Shaping a minibinder against a snail galectin

A proline sits in a surface loop of this galectin from the snail Biomphalaria, offering its nonpolar ring beside an exposed strand. The binder modelled against this site is a 66-residue minibinder. Every structure and binding outcome here comes from computation, not experiment.

Target sequence: MTLCVKIAGQGCLQKDAKCEQLAEFEIPAALEVGQKVSYIGTPERDAEEFCVYLVNKQGDVALSVQVDFQKNIVTLDYKRSDASARSHQLTFDDTSLPFSRGIPFKLGIEVLKDEYKLSVTGQHLAYLNHRVKPTTVTTMKVKGDVKTKELRLG

Starting binder: MAKPEYVVVEIRWSDDPDDAIYLAERLIPGTMAYIGKKIKEIIKELGKPKEITYRFLTVEEFEALQ

The two are predicted to dock like this:
């Protein structure tokens, strides 16, 4: 069964006609400093956008990575359930976007003391300060035009 | 491009090849919730693992593991 999940106020919650299977992964142990989330996926051949995000039980978004292939934008944000979302956009030339339709990528999310270190296929992407305590994260969600291959927590 | 139909989960407490538990399930509605519940039960009994890996496999890839 394919399930589309909508979270209000999230840009990567696009619910267009190409709603693929939502993948939700329990994160059953706290994300502590030094731990890493490694996600391998392949954007669809006709992908328009996808997102990967970390959520706690309160519905806070600790980290969201949204990729928009139409605009060549990667949006990094967080959202507390009791506050407005904040976002940080990375704009790329057509040839510099670290994601390609039909080509597998590896998203690395390393938990540091004050920030996440994000990488794509070995290339550094950004640092993003913690706004939601990483130890409260319970779930990773992947939404949009991407097929999941592997998730590694450790 | 073949659609994944199975998920294999490796729960590992060390680099020792025998210090791991494996789960394999066909992907149907509810599979991921069931796996989440099983992992929580395993952690309660055996403690926090060093690493958890989910792999999403086509039928062909899954059969190649057998």
């Amino acid at each position: 069964m394919t399930l589309c999940v909508k979270i209000a106020g999230q840009g990567c919650l696009q619910k267009d006609a190409k709603c693929e299977q939502l993948a939700e992964f329990e994160i059953p142990a706290a994300l502590e400093v030094g731990q890493k989330v490694s996600y391998i996926g392949t954007p669809e051949r006709d992908a328009e956008e996808f997102c990967v995000y970390l959520v706690n039980k309160q519905g806070d978004v600790a980290l969201s990575v949204q990729v928009d292939f139409q605009k060549n934008i990667v949006t990094l944000d967080y959202k507390r359930s009791d506050a407005s979302a904040r976002s940080h956009q990375l704009t790329f030339d057509d040839t510099s976007l670290p994601f390609s339709r039909g080509i597998p990528f590896k998203l690395g999310i390393e938990v540091l003391k004050d920030e996440y270190k994000l990488s794509v296929t070995g290339q550094h992407l950004a640092y993003l300060n913690h706004r939601v305590k990483p130890t409260t994260v319970t779930t990773m969600k992947v939404k949009g035009d991407v097929k999941t291959k592997e998730l590694r927590l450790g | 491009m073949a659609k994944p139909e199975y998920v294999v989960v490796e729960i590992r407490w060390s680099d020792d090849p025998d210090d791991a538990i494996y789960l394999a399930e066909r992907l149907i509605p509810g599979t991921m919730a069931y796996i989440g519940k099983k992992i929580k039960e395993i952690i309660k009994e055996l403690g926090k693992p060093k690493e958890i890996t989910y792999r999403f496999l086509t039928v062909e890839e899954f059969e190649a593991l057998q």

The binder's third strand pairs with the target strand running from Lys149 to Leu153 through backbone hydrogen bonds. Binder Ile39, Ile43 and Ile52 surround that proline, target Pro28, while binder Met32, Tyr54 and Phe56 meet target Phe25. Each design is made from, and compared with, the best so far: the parent sequence. Only an improvement replaces it.

Binding after T53M is predicted to be about the same. On the pairing strand, threonine touches target Glu150, and the longer methionine also reaches Arg152. Binder Arg55 loses both its salt bridge to Glu150 and its unfavorable closeness to Arg152, so the effects may cancel.

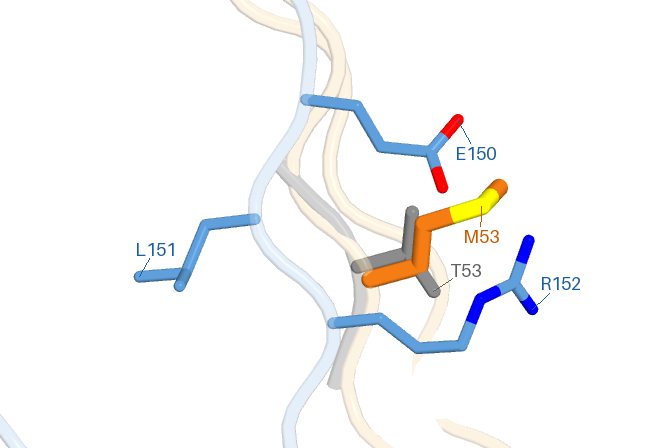
T53M near target Glu150 and Arg152, with the old side chain gray, the new one orange and target residues blue. These views use one predicted model apiece and draw its polar contacts as dashes; the text counts only contacts that most of the models share.

In the model, M1W+I52E renders the binder less sticky toward the target. The terminal tryptophan finds target Thr42, Pro43, Gly102 and Lys147, where methionine only grazes Lys147. Glu52, however, leaves target Pro28, the binder shifts, and its Tyr54 loses target Phe25. A charge in this nonpolar patch is a plausible cause.

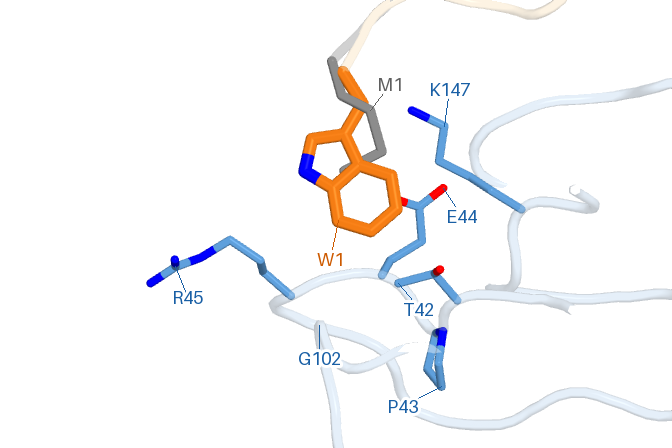
M1W near target Thr42, Pro43, Gly102 and Lys147, with the old binder overlaid on the new pose.

If I had to sum up the prediction for M1G in a word, it'd be neutral. Glycine gives up methionine's faint touch on target Lys147, which apparently contributes little.

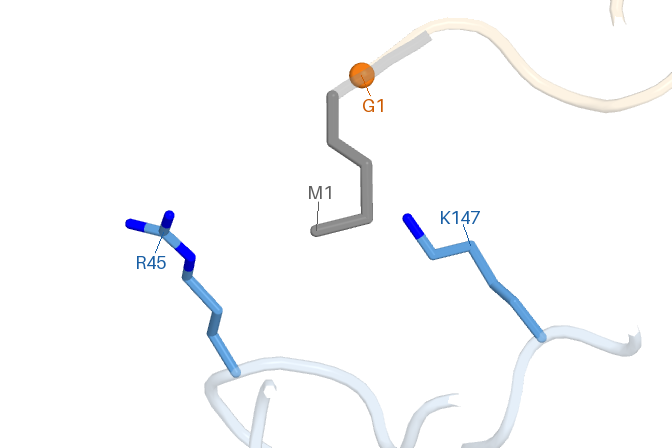
M1G near target Arg45 and Lys147.

Binding after I52Q+R55K is computed to be weaker. Gln52 keeps its backbone bond but lays a polar amide against target Pro28 and Leu153. Lys55 touches target Glu150 without arginine's salt bridge. Either change could be responsible.

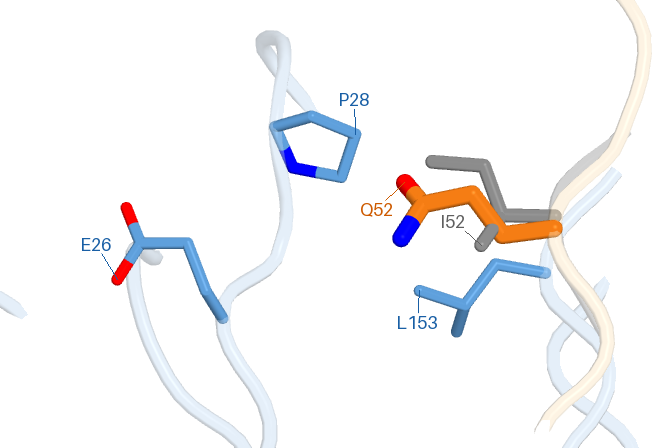
I52Q beside target Pro28 and Leu153.

K48P+F56Y leaves the modelled binder far less sticky. Proline in the binder's loop abandons lysine's contact with target Ala29 and its salt bridge to Glu32. Tyr56 retains phenylalanine's neighbors, but binder Met32 and Tyr54 lose target Phe25, and binder Ile52 loses target Pro28.

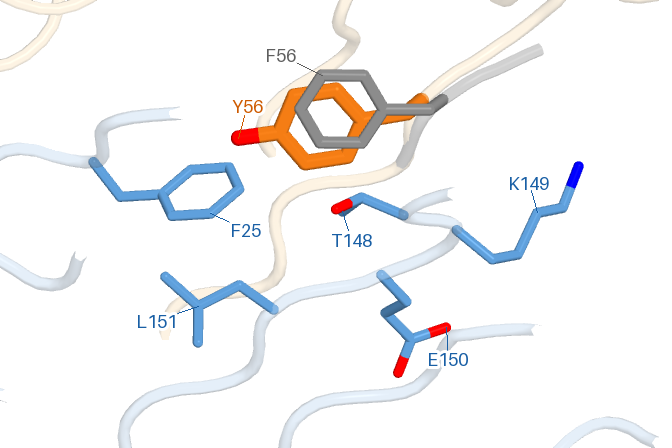
F56Y among target Phe25, Thr148 and Lys149.

In a word, the prediction for A2M+I52L is neutral. Position 2 has no lasting target contact either way. Leucine, nonpolar like isoleucine, stays against target Pro28 and adds a side-chain contact with Leu153.

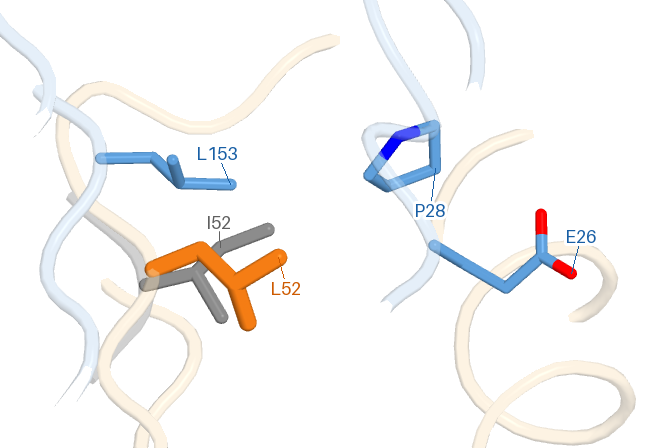
I52L beside target Pro28 and Leu153.

Binding after K40Y+F56Q is expected to be weaker. Tyr40 forfeits lysine's salt bridge to target Glu26. Gln56 keeps the backbone bonds but no longer rests against target Phe25 or Lys149, suggesting that an amide is a poor substitute for the ring.

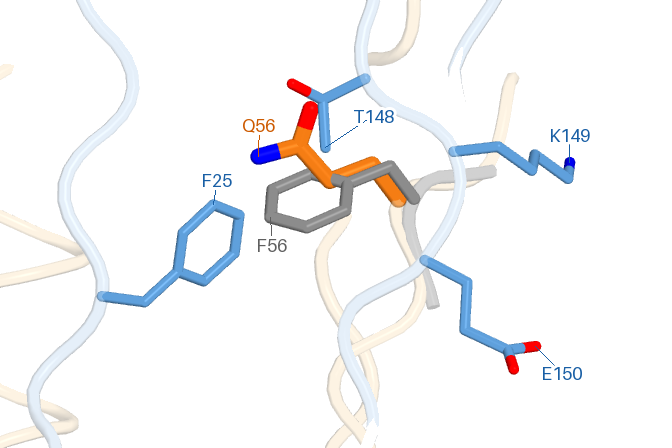
F56Q near target Phe25, Thr148 and Lys149.

In the model, I43V makes the binder stickier. Valine, on the first helix, still touches target Pro28. Binder Ile52 gains contact with target Leu153, although binder Lys40 loses its salt bridge. The smaller side chain may let the nonpolar cluster settle closer. This design becomes the parent sequence.

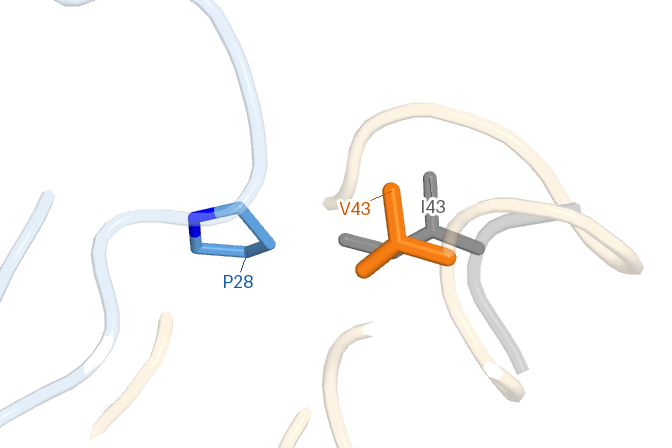
I43V beside target Pro28.

My one-word summary of the prediction for P29E+V43L is worse. Glu29 only brushes target Gln21, where proline has no stable contact. Leu43 still meets target Pro28, but binder Lys48 lets go of target Ala29, Ala30 and Gln35. The extra bulk may displace that binder loop, outweighing gains such as Lys40's restored salt bridge.

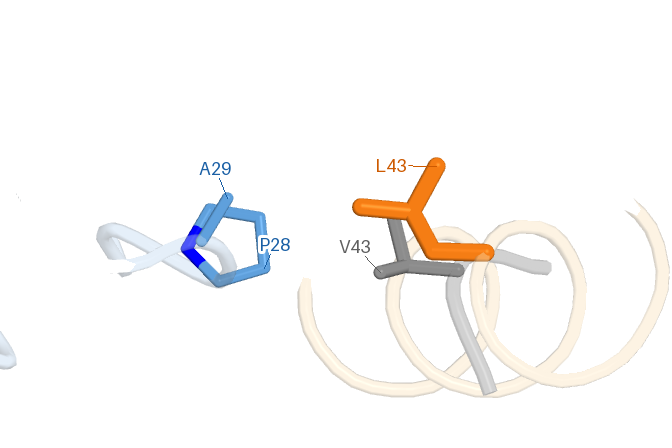
V43L near target Pro28 and Ala29.

Binding after K3P+T53F is predicted to be stronger. Phe53 lies across target Glu150 and Arg152, where threonine reaches only Glu150, and a flat ring suits the long stems of such charged side chains. Binder Arg55 loses its salt bridge. Position 3 stays off the interface, so the ring is the likelier contributor, though it is not tested alone. Both changes carry forward.

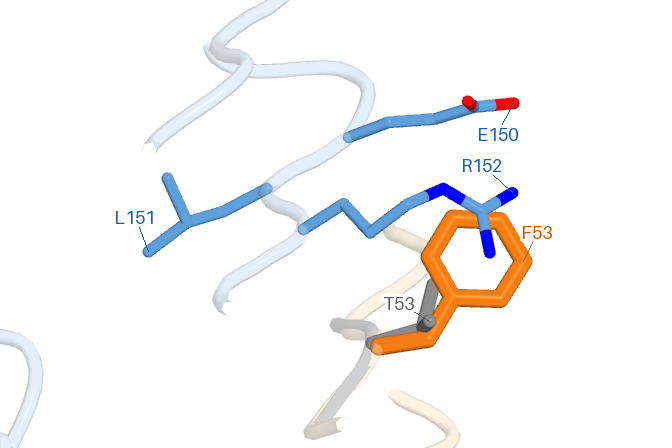
T53F beside target Glu150 and Arg152.

K48R+L57M renders the modelled binder stickier. Arg48 keeps lysine's contact with target Ala29 and its hydrogen bonds to Gln35 and the Ala30 backbone, but drops the Glu32 salt bridge. Met57 loses leucine's slight touch on target Lys149. The benefit may be indirect: binder Tyr54 now hydrogen bonds to the backbone of target Glu26, and binder Arg55 regains its salt bridge. Both changes join the parent sequence.

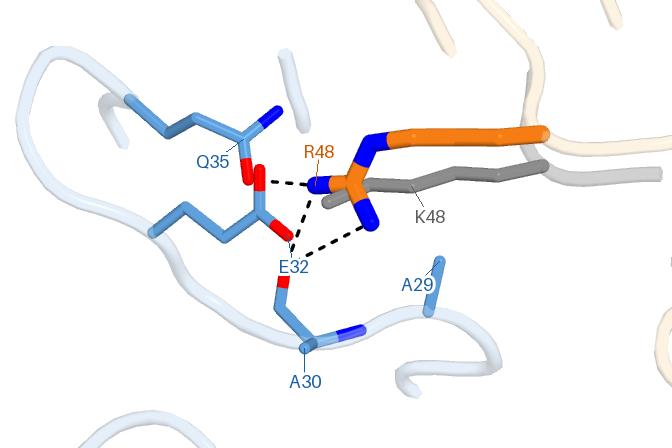
K48R near target Ala29, Ala30, Glu32 and Gln35.

If I had to give I52V's computed effect one word, it'd be neutral. The shorter valine loses target Pro28 but keeps its packing and backbone bond with Leu153, which seems sufficient here.

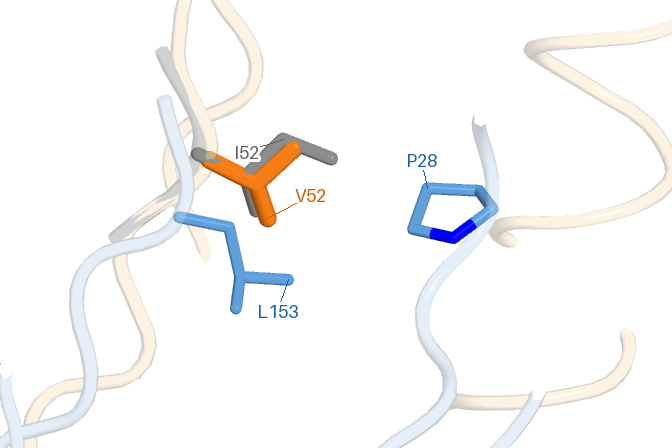
I52V near target Pro28 and Leu153.

Binding after R48K+E51K is predicted to be far weaker. Lys48 trades the hydrogen bond with target Gln35 for a salt bridge with Glu32. Lys51 replaces glutamate's salt bridge to target Arg152 with a meeting of positive charges. Since earlier parent sequences carry Lys48, that repulsion is the main suspect.

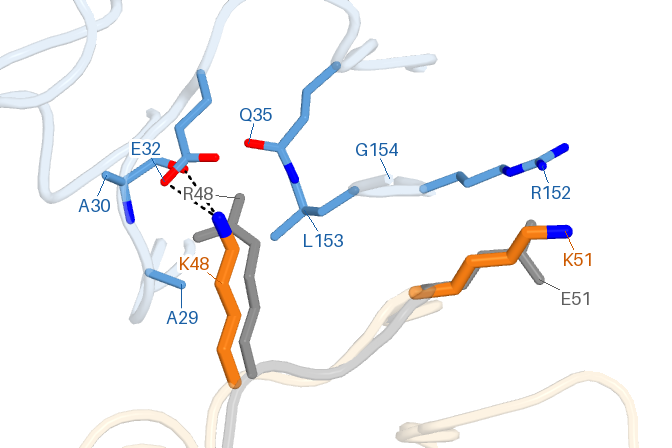
R48K+E51K near target Glu32, Gln35 and Arg152.

In the model, I52S+R55K makes the binder much less sticky. Small, polar serine keeps the backbone bond but loses the packing against target Pro28 and Leu153, while Lys55 gives up the salt bridge to target Glu150. The binder shifts, and its Arg48 comes away from the target.

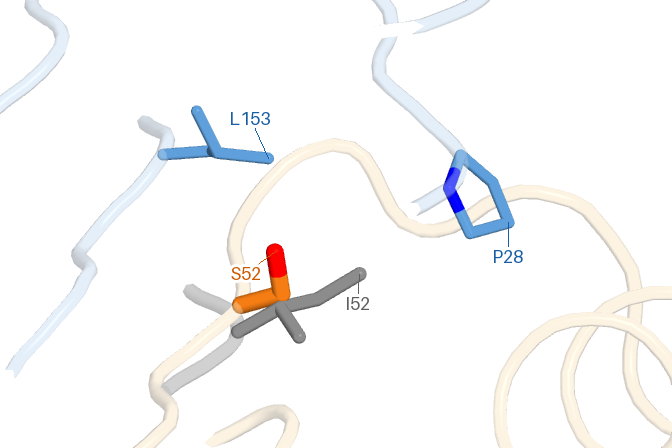
I52S near target Pro28 and Leu153.

Summed up in a word, the prediction for F53I+Y54F is worse. Ile53 reaches the same target residues as phenylalanine, without the flat face. Phe54 still meets target Phe25 and Leu151, but the hydrogen bond to the Glu26 backbone disappears along with the hydroxyl. Either loss may matter.

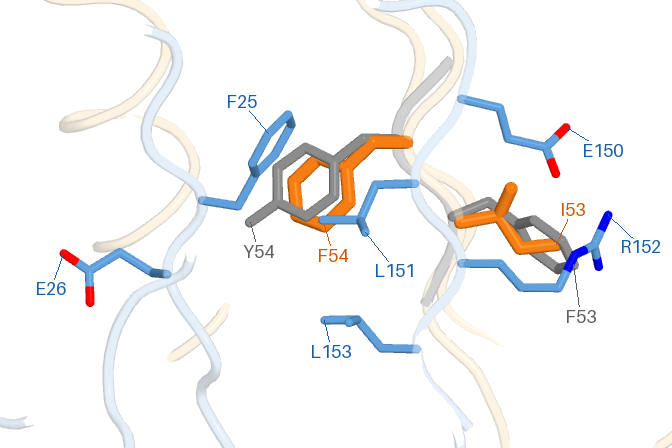
F53I+Y54F among target Phe25, Glu26, Glu150 and Arg152.

Binding after I52L+F53D is computed to be far weaker. The binder cannot be placed reliably, so there are no new contacts to read. Leu52 is tolerated in an earlier design, which points toward Asp53, perhaps repelled by target Glu150.

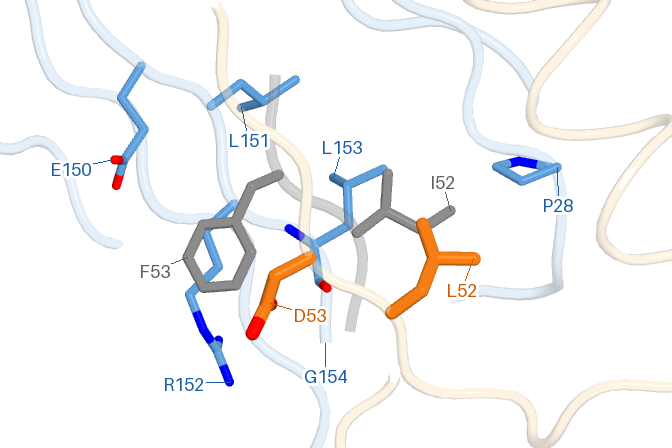
I52L+F53D overlaid on the earlier pose, near target Pro28, Glu150 and Arg152.

K40R+F56Y leaves the modelled binder about as sticky as before. Arg40 adds a salt bridge to lysine's contact with target Glu26, and Tyr56 preserves phenylalanine's contacts. This suggests that proline is the larger problem in K48P+F56Y, though the parent sequences differ.

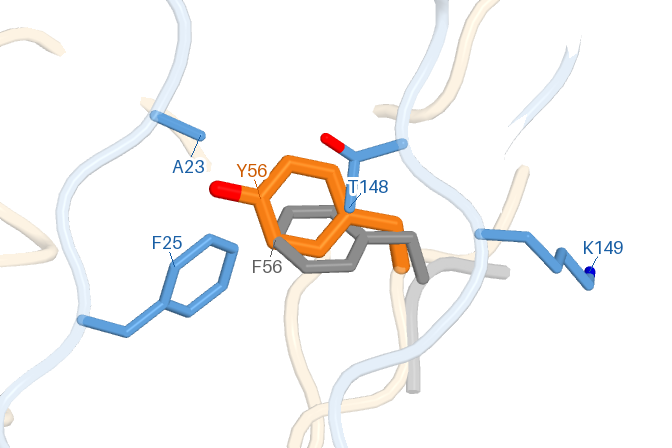
F56Y beside target Phe25, Thr148 and Lys149.

If I had to sum up the prediction for G36H+I52M, it'd be much worse. Where glycine scarcely reaches the target, His36 touches its Phe25 and Glu26 and hydrogen bonds to the backbone of Glu24 and Glu26. Met52 keeps isoleucine's partners. These contacts do not explain the drop.

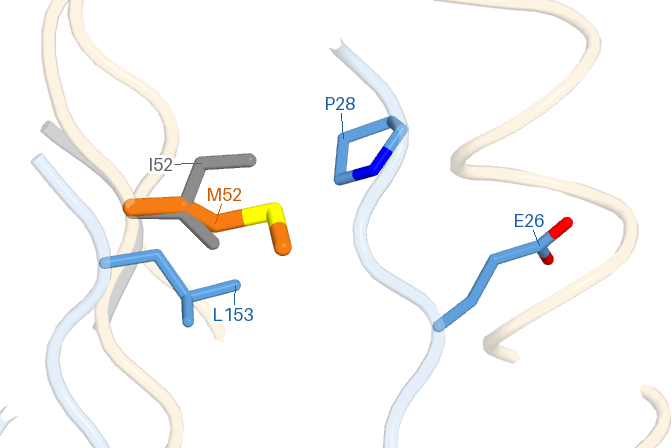
I52M near target Glu26, Pro28 and Leu153.

Binding after I39F is expected to be weaker. Both side chains reach target Pro28 from the first helix, but binder Phe53 loses target Glu150 while binder Arg48 gains target Glu32. The larger ring may crowd the cluster around the proline.

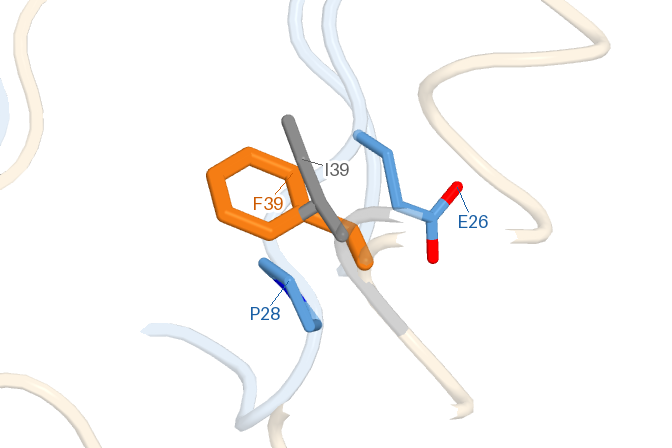
I39F near target Glu26 and Pro28.

The best design overall is K3P+I43V+K48R+T53F+L57M. It is predicted to bind far better than the starting binder, with a confidently modelled interface.

Final binder: MAPPEYVVVEIRWSDDPDDAIYLAERLIPGTMAYIGKKIKEIVKELGRPKEIFYRFMTVEEFEALQ

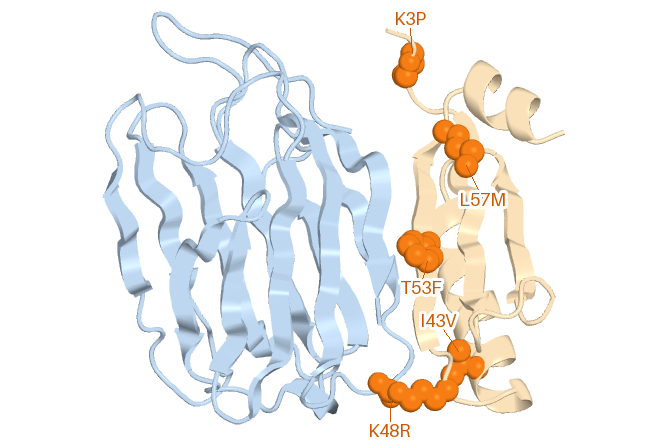
The final complex, with the target pale blue, the binder pale orange and changed side chains as orange spheres.

The predictions favor a binder that pairs with the target strand through the backbone at positions 52, 54 and 56. Around target Pro28, they favor modest, branched, nonpolar side chains: isoleucine at 39, valine at 43, and isoleucine, leucine or valine at 52. They favor rings along the binder strand, with phenylalanine at 53 over target Glu150 and Arg152, and tyrosine at 54 and phenylalanine or perhaps tyrosine at 56 against target Phe25.

Around that core, the favored design matches charges: binder Glu51, Arg55 and Glu61 face target Arg152, Glu150 and Lys149, while binder Arg48 hydrogen bonds to target Ala30 and Gln35. With the caution that most evidence comes from paired changes, the predictions argue against polar residues at 52, positive charge at 51, negative charge at 53, proline at 48, and extra bulk at 39, 43 or possibly 36.